The target is D-alanine--poly(phosphoribitol) ligase subunit 2 from Cyanophyceae, possibly a single domain of it, and the binder is an antibody Fv.

Target sequence: MTAEEIKPKIYSVVLSILPNTTEDQIADDSDIFALGLDSVNAMNLIFQLQDEFGVQFDMGEINLDNFRTVANIEELLKSKQSA

Starting design: VH: EVQLQESGPSLVKPSQTLSLTCSVTGDSSGILYLSWIRKFPGNKLEYMGYIYYSGSTGYHPSLKSRISITRDTSKNQYYLQLNSVTTEDTATYYCASSELDVWGAGTTVTVSS VL: DIVLTQSPATLSVTPGDSVSLSCRASQSVDKLLHWYQQKSHESPRLLIKYADQLASGIPSRFSGSGSGTDFTLSINSVETEDFGMYFCQQDKNNLETFGGGTKLEIK

The predicted pose of the binder on its target:
Amino acid sequence: MTAEEIKPKIYSVVLSILPNTTEDQIADDSDIFALGLDSVNAMNLIFQLQDEFGVQFDMGEINLDNFRTVANIEELLKSKQSA
Amino acid sequence: EVQLQESGPSLVKPSQTLSLTCSVTGDSSGILYLSWIRKFPGNKLEYMGYIYYSGSTGYHPSLKSRISITRDTSKNQYYLQLNSVTTEDTATYYCASSELDVWGAGTTVTVSS
Amino acid sequence: DIVLTQSPATLSVTPGDSVSLSCRASQSVDKLLHWYQQKSHESPRLLIKYADQLASGIPSRFSGSGSGTDFTLSINSVETEDFGMYFCQQDKNNLETFGGGTKLEIK
């Protein structure tokens, strides 16, 4: 999957999870937790990313920093594809 | 900031069930999962298992037949149950937040007749 | 299971010495290897995360290196508060494990 394919899919998943957030309210560096992501929906986001991208995150990768922004999620997913 | 505190009995008899509680206070909004860890006499650490905030669990294979980790979201508490204990379960038990960066103070449990 | 083997089991040093502690994994854990300090009567404290990242509030005399199967914790100029137990821990896959520990003690 190319970098051009990764980011739109990330935005699709994040927007499906966030309450009351529209496309124009979120950018690559927006703090997703500040936009209303709670712990339940954070785990739902992580699981949906695994399904959407066909990856399994290691326990050590499941942390707030890796999923705080679209840019963070993109970097993590790129690292999983090169493994 | 978040604080964790373990509670439960300090003495349990062999063959009984050990039940411990981890109480979470402060800002728990960043907790993705809660882990239970124990330290044996002789300073050996064992990761026992975890519970995701969603309720899904994972357990150390050697404990899988005897361990249960649960939670009560209304009380912000997490529970460890270990069945059929033996003297080899004597340890200090800790709960720890995601990434194991915040630990409770630990509670020492002795299994003895 | 991924087995972590720490060596030496005990390291006796004089304050001011620089030391290195070893952790070897039975299979690759990439950089998912973390170091903890535990002093008597205290809970473990995270020192190094992801092999080489200094945890918040940890003095810069601590450093970590390695990737894959071989990892090192270094303490440059050991201070008296540094004596205690040191553990490595991995969180590759769904089963976290700890090494057996290295005791750092005064010579």

Numbering is sequential along each chain. Binder residues are marked VH or VL, and unmarked residues belong to the target. All structures and effects on binding are computed, and none has been tested experimentally.

In the starting design, VH Leu32, VH Tyr33, VH Tyr50 and VH Tyr52 cover a hydrophobic patch formed by the target's Met43, Phe47, Met59, Ile62 and Leu64. VH Tyr53 rests on Ser39 and Val40. The third VL loop hydrogen-bonds along Asp58 to Gly60, and VL Lys92 forms a salt bridge with Asp58. This design is the first reference, the running best against which a mutant is compared.

## Mutant 1

Problem: What happens with phenylalanine in place of VH Tyr52 and glycine in place of VL Asn93?

Solution: The mutant ranks higher and becomes the reference. Without its hydroxyl, the ring still meets Met43, Phe47, Met59 and Ile62, while glycine keeps the backbone hydrogen bonds to Asp58 and Met59. A less polar ring may suit this greasy patch, but neither mutation can be credited separately.

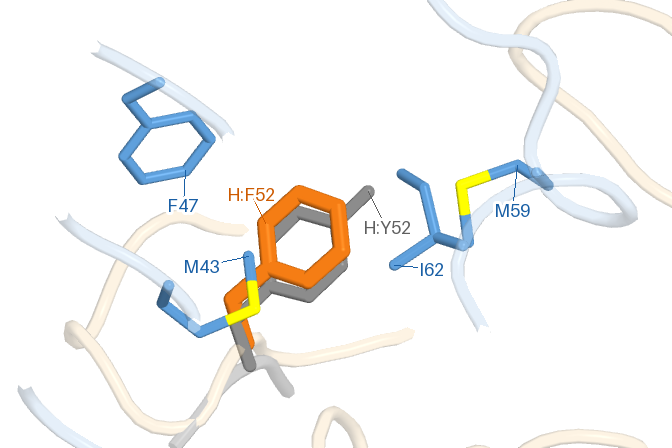
Phenylalanine (orange) in place of VH Tyr52 (gray), with target Met43, Phe47, Met59 and Ile62 (blue). These views use one predicted model apiece and draw its polar contacts as dashes; the discussion ignores those that don't recur across predictions.

## Mutant 2

Problem: What follows from serine in place of VH Glu99, methionine in place of VL Asp91 and valine in place of VL Glu96?

Solution: This is a poorer predicted binder. VH Ser99 loses contact with Asn63, VL Met91 drops the backbone hydrogen bond to Met59, and VL Val96 makes no lasting contact. These losses may outweigh a new hydrogen bond from VH Tyr33 to Met59.

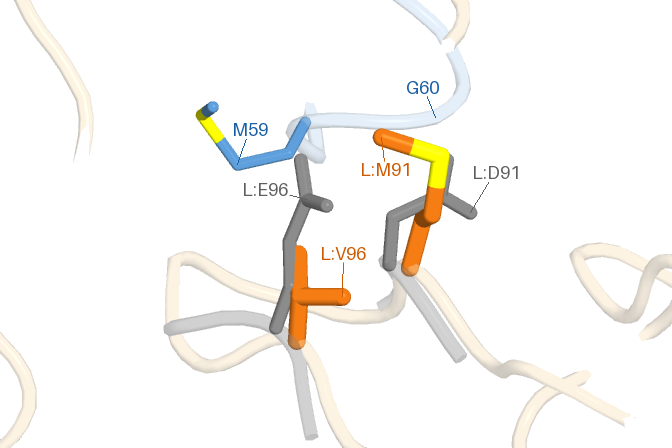
Methionine in place of VL Asp91 and valine in place of VL Glu96, with Met59 and Gly60.

## Mutant 3

Problem: How does the design fare with tyrosine in place of both VH Leu32 and VL Glu96?

Solution: It ranks far lower, and its position on the target becomes uncertain. The leucine sits among Met43, Ile62, Asn63 and Leu64, where a larger ring may not fit, though the VL mutation could also be responsible.

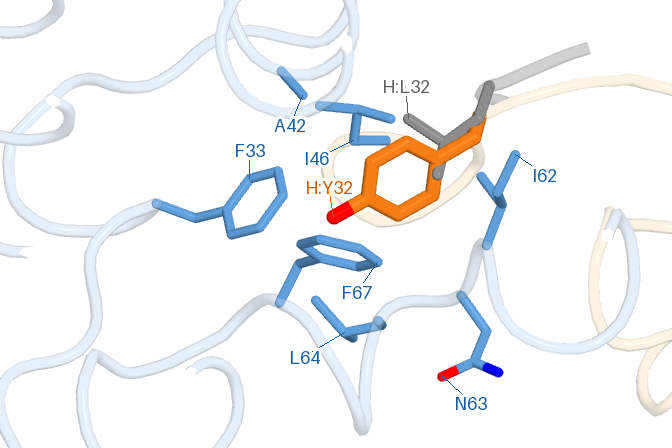
Tyrosine in place of VH Leu32, with target residues including Ile62, Asn63 and Leu64.

## Mutant 4

Problem: What about leucine in place of both VH Ser28 and VH Ser54, with serine in place of VL Tyr50?

Solution: The result is a predicted loss. VH Leu54 gains packing against Val40 and Met43, while VH Leu28 stays peripheral. However, the tyrosine's hydrogen bonds to Asn63 and the Gly60 backbone disappear, probably because serine is too short, and VH Phe52 loses touch with Phe47.

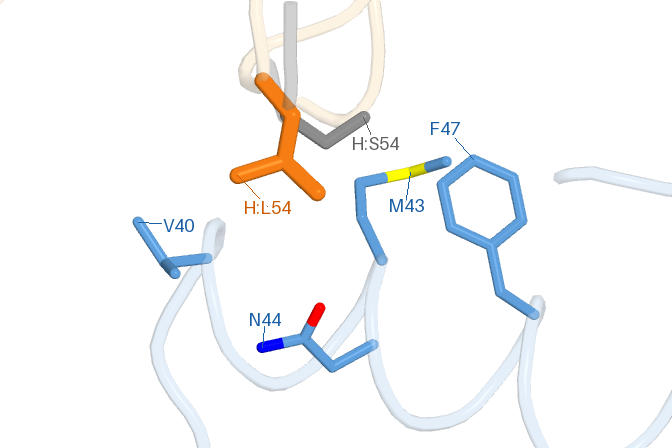
Leucine in place of VH Ser54, with Val40, Met43, Asn44 and Phe47.

## Mutant 5

Problem: What comes of glutamine in place of VH Glu99, serine in place of VL Asp91 and methionine in place of VL Glu96?

Solution: The combination is predicted to stabilize the complex and becomes the reference. Where glutamate only rests against Asn63, VH Gln99 also hydrogen-bonds to the backbone of Met59 and Ile62, as its amide can donate hydrogens. VL Ser91 keeps the backbone pairing, VL Met96 lies against Met59, and VH Tyr33 gains a hydrogen bond to Met59. Removing three acidic groups near a hydrophobic patch plausibly helps too.

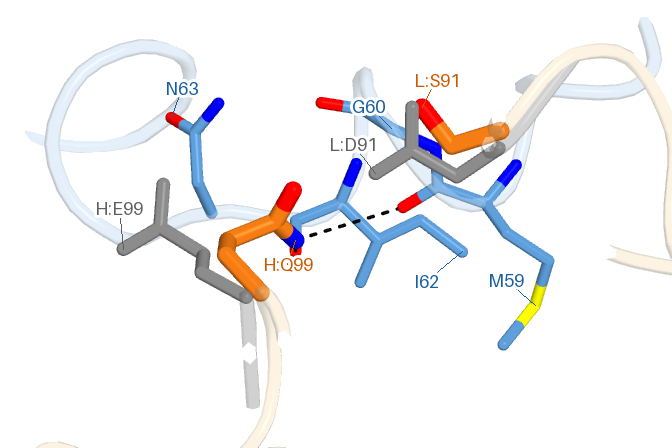
Serine in place of VL Asp91 and glutamine in place of VH Glu99, with Met59, Gly60, Ile62 and Asn63.

## Mutant 6

Problem: What is the effect of tyrosine in place of VH Phe52, asparagine in place of VH Gln99 and glutamate in place of VL Gln53?

Solution: The ranking hardly moves, and the reference stays. The shorter asparagine loses glutamine's hydrogen bonds, the ring leaves Met59, and VL Glu53 stays off the interface. A backbone hydrogen bond from VH Ile31 to Ser39 appears, but the contacts do not fully explain this tolerance.

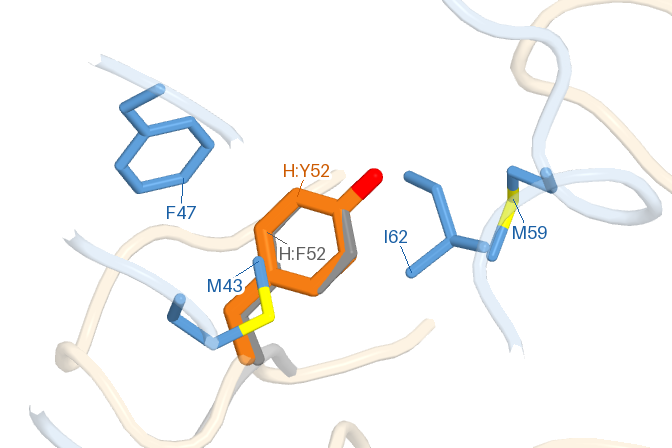
Tyrosine in place of VH Phe52, with Met43, Phe47, Met59 and Ile62.

## Mutant 7

Problem: What does glutamate in place of VH Ile31 do?

Solution: Predicted binding is about the same, so the mutation is not kept. A glancing contact with Ser39 becomes a backbone hydrogen bond, which does not involve the new charge, while VH Tyr53 loses contact with Val40.

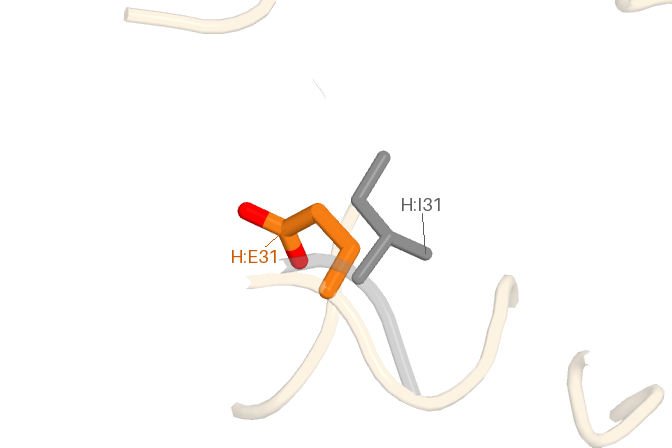
Glutamate in place of VH Ile31, with no target residue close enough to show.

## Mutant 8

Problem: What happens with glutamate in place of VH Tyr33 and glycine in place of VL Leu32?

Solution: There is a large predicted loss, with no reliable placement of the binder. In the reference, the tyrosine covers Met59 and Ile62, and the leucine lies against Asp58, Gly60 and Glu61. A charged group and a missing side chain probably cannot replace that packing.

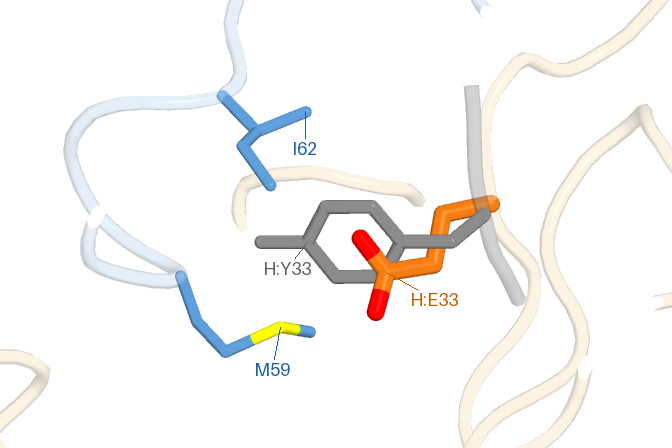
Glutamate in place of VH Tyr33, overlaid on the reference pose, with Met59 and Ile62.

## Mutant 9

Problem: What about threonine in place of VH Ile31, with isoleucine in place of both VH Gln99 and VL Asn94?

Solution: This is a much poorer predicted binder, and it shifts on the target. VH Ile99 cannot make glutamine's hydrogen bonds and only grazes Ile62, while VH Thr31 makes no stable contact. VL Ile94 reaches Val40, but VL Gly93 loses its bonds to Asp58 and Met59. Since mutant 6 tolerates losing the glutamine, the wider rearrangement may matter more.

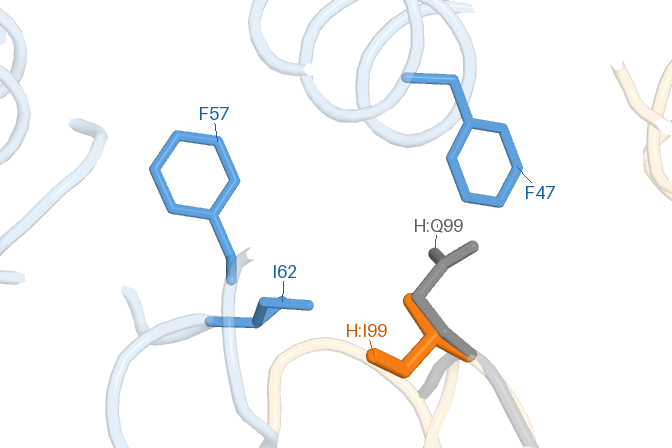
Isoleucine in place of VH Gln99, with the reference overlaid on the new pose, beside Phe47, Phe57 and Ile62.

## Mutant 10

Problem: How does valine in place of VH Ile31 fare?

Solution: It ranks about level with the reference, which stays. Like glutamate, valine bonds to Ser39 through its backbone, suggesting that the side chain matters little here.

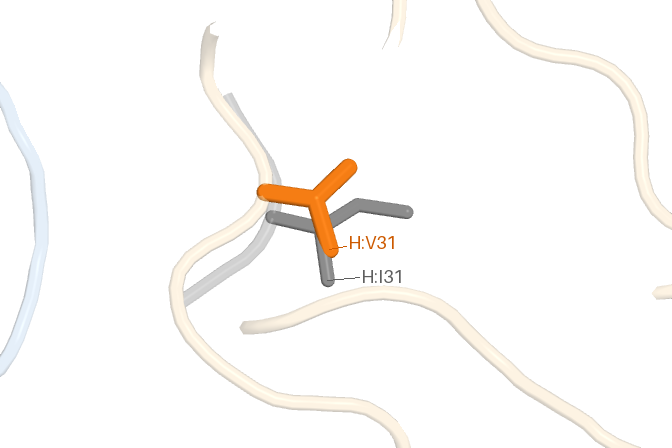
Valine in place of VH Ile31, with no target residue near enough to draw.

## Mutant 11

Problem: What follows from alanine in place of VH Tyr53?

Solution: A predicted gain makes this the new reference. Alanine still meets Ser39 and Val40, and VH Leu32 now reaches Ser39, although VH Ser29 loses its backbone hydrogen bond there. The smaller side chain may let the loops settle more comfortably against this helix.

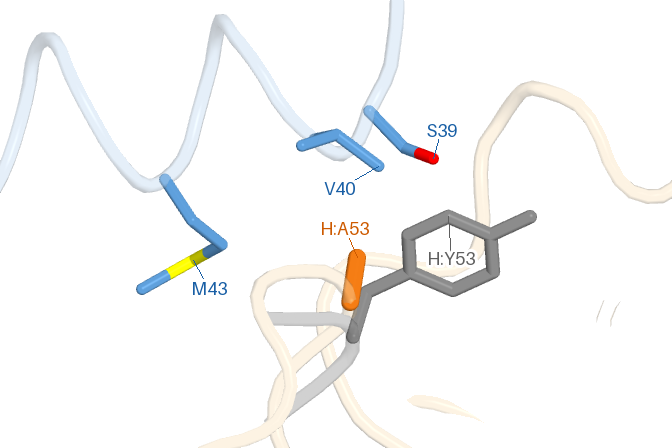
Alanine in place of VH Tyr53, with Ser39, Val40 and Met43.

## Mutant 12

Problem: What does arginine in place of VL Asp30 do?

Solution: Predicted binding is essentially unchanged, and the mutation is not kept. Arginine replaces a like-charge pairing near Asp58 with salt bridges to Asp58 and Glu61. It also approaches the positive Lys80, and VL Lys92 loses its own bridge to Asp58, so the effects may cancel.

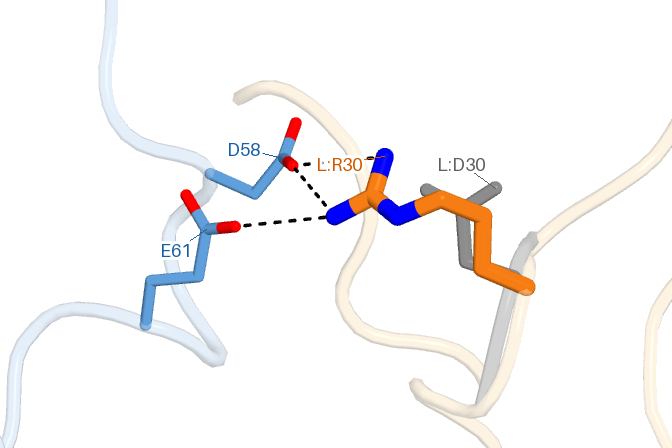
Arginine in place of VL Asp30, with Asp58 and Glu61.

## Mutant 13

Problem: What comes of tyrosine in place of VL Ser91?

Solution: It is predicted to destabilize the complex greatly. The backbone hydrogen bond to Gly60 survives and packing on Met59 and Gly60 increases, so the contacts do not explain the loss. Crowding is possible, and would also fit the result with methionine here in mutant 2.

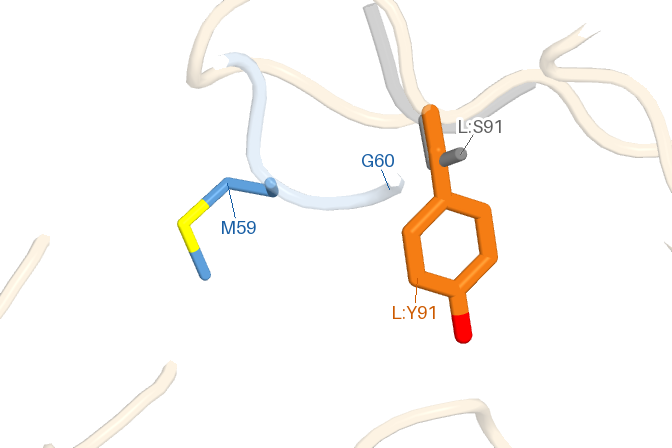
Tyrosine in place of VL Ser91, with Met59 and Gly60.

## Mutant 14

Problem: What is the effect of isoleucine in place of VH Gly30?

Solution: The mutant ranks about the same, leaving the reference as it is. Isoleucine nestles against Leu64, which glycine only brushes, but this extra hydrophobic contact apparently adds little.

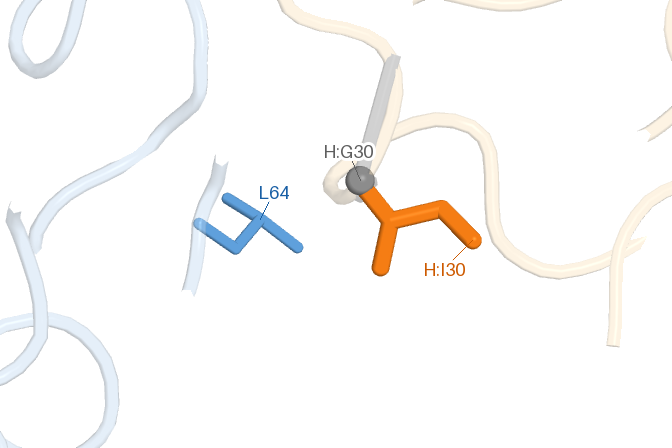
Isoleucine in place of VH Gly30, with Leu64.

## Mutant 15

Problem: How does asparagine in place of VH Tyr33 fare?

Solution: It ranks far lower. Tyrosine covers Met59 and Ile62 and hydrogen-bonds to the Met59 backbone, whereas asparagine scarcely reaches either residue. New Met59 contacts from VL Asn94 and VL Met96 do not compensate, which suggests that the ring's surface and reach are important.

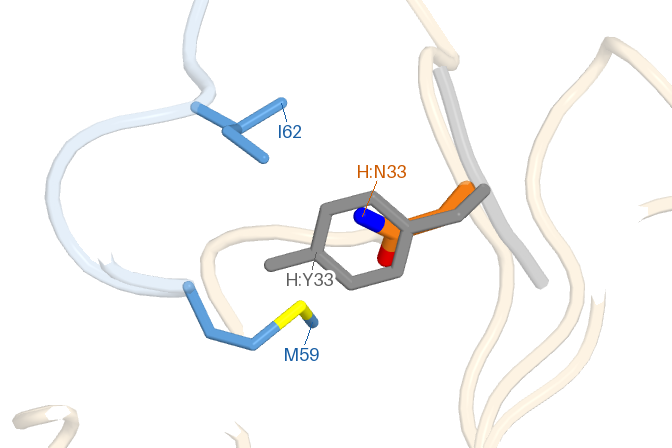
Asparagine in place of VH Tyr33, with Met59 and Ile62.

## Mutant 16

Problem: What happens with glutamine in place of both VH Leu32 and VL Tyr50, and asparagine in place of VL Gly93?

Solution: The predicted loss is large, and no dependable pose emerges. A polar amide probably suits leucine's site by Met43, Ile62 and Leu64 poorly, and the tyrosine that bonds to Gly60 and Asn63 is gone. VL Asn93 is a less likely cause, since it makes the same backbone bonds as glycine in the starting design.

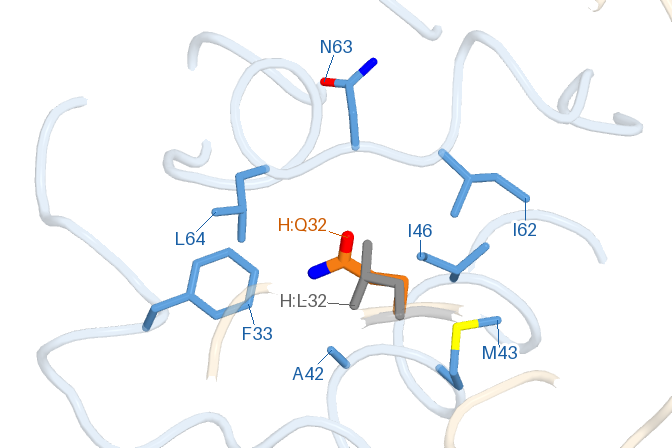
Glutamine in place of VH Leu32, with target residues including Met43, Ile62, Asn63 and Leu64.

## The final design

Mutant 11 is the best overall and a far better predicted binder than the start. It carries the mutations to VH Phe52, VH Ala53, VH Gln99, VL Ser91, VL Gly93 and VL Met96, and its interface is modelled with confidence.

Final design: VH: EVQLQESGPSLVKPSQTLSLTCSVTGDSSGILYLSWIRKFPGNKLEYMGYIFASGSTGYHPSLKSRISITRDTSKNQYYLQLNSVTTEDTATYYCASSQLDVWGAGTTVTVSS VL: DIVLTQSPATLSVTPGDSVSLSCRASQSVDKLLHWYQQKSHESPRLLIKYADQLASGIPSRFSGSGSGTDFTLSINSVETEDFGMYFCQQSKGNLMTFGGGTKLEIK

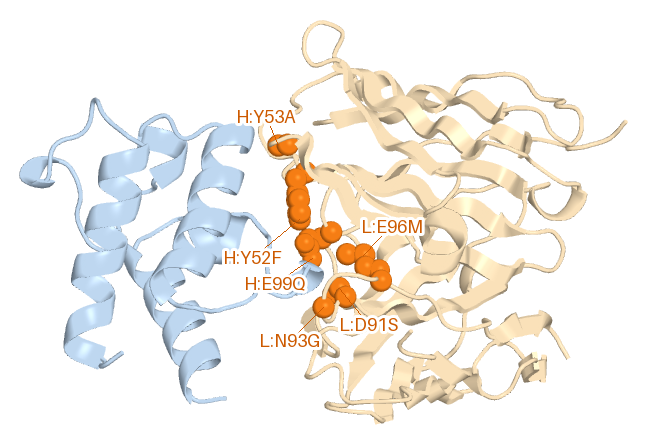
The final complex, with the target pale blue, the binder pale orange and side chains that differ from the start as orange spheres.

## What the target wants

The predictions favor hydrophobic cover over Met43, Phe47, Met59, Ile62 and Leu64, supplied by leucine at VH 32, tyrosines at VH 33 and VH 50, and an aromatic ring at VH 52. Among these, only VH Tyr33 is tested by a single mutation.

They also favor hydrogen bonds along Asp58 to Asn63, from VL Tyr50, the backbone of the third VL loop and glutamine at VH 99, although asparagine is tolerated there in one combination. Small side chains do best at VH 53 and VL 91, and replacing the acids at VH 99, VL 91 and VL 96 helps only with suitable substitutes.

The predictions argue against a short polar residue at VH 33, a bulky ring at VL 91 and, less directly, replacing VH Leu32 or VL Tyr50. Extra contacts at VH 30, VH 31 or VL 30 bring no clear predicted gain.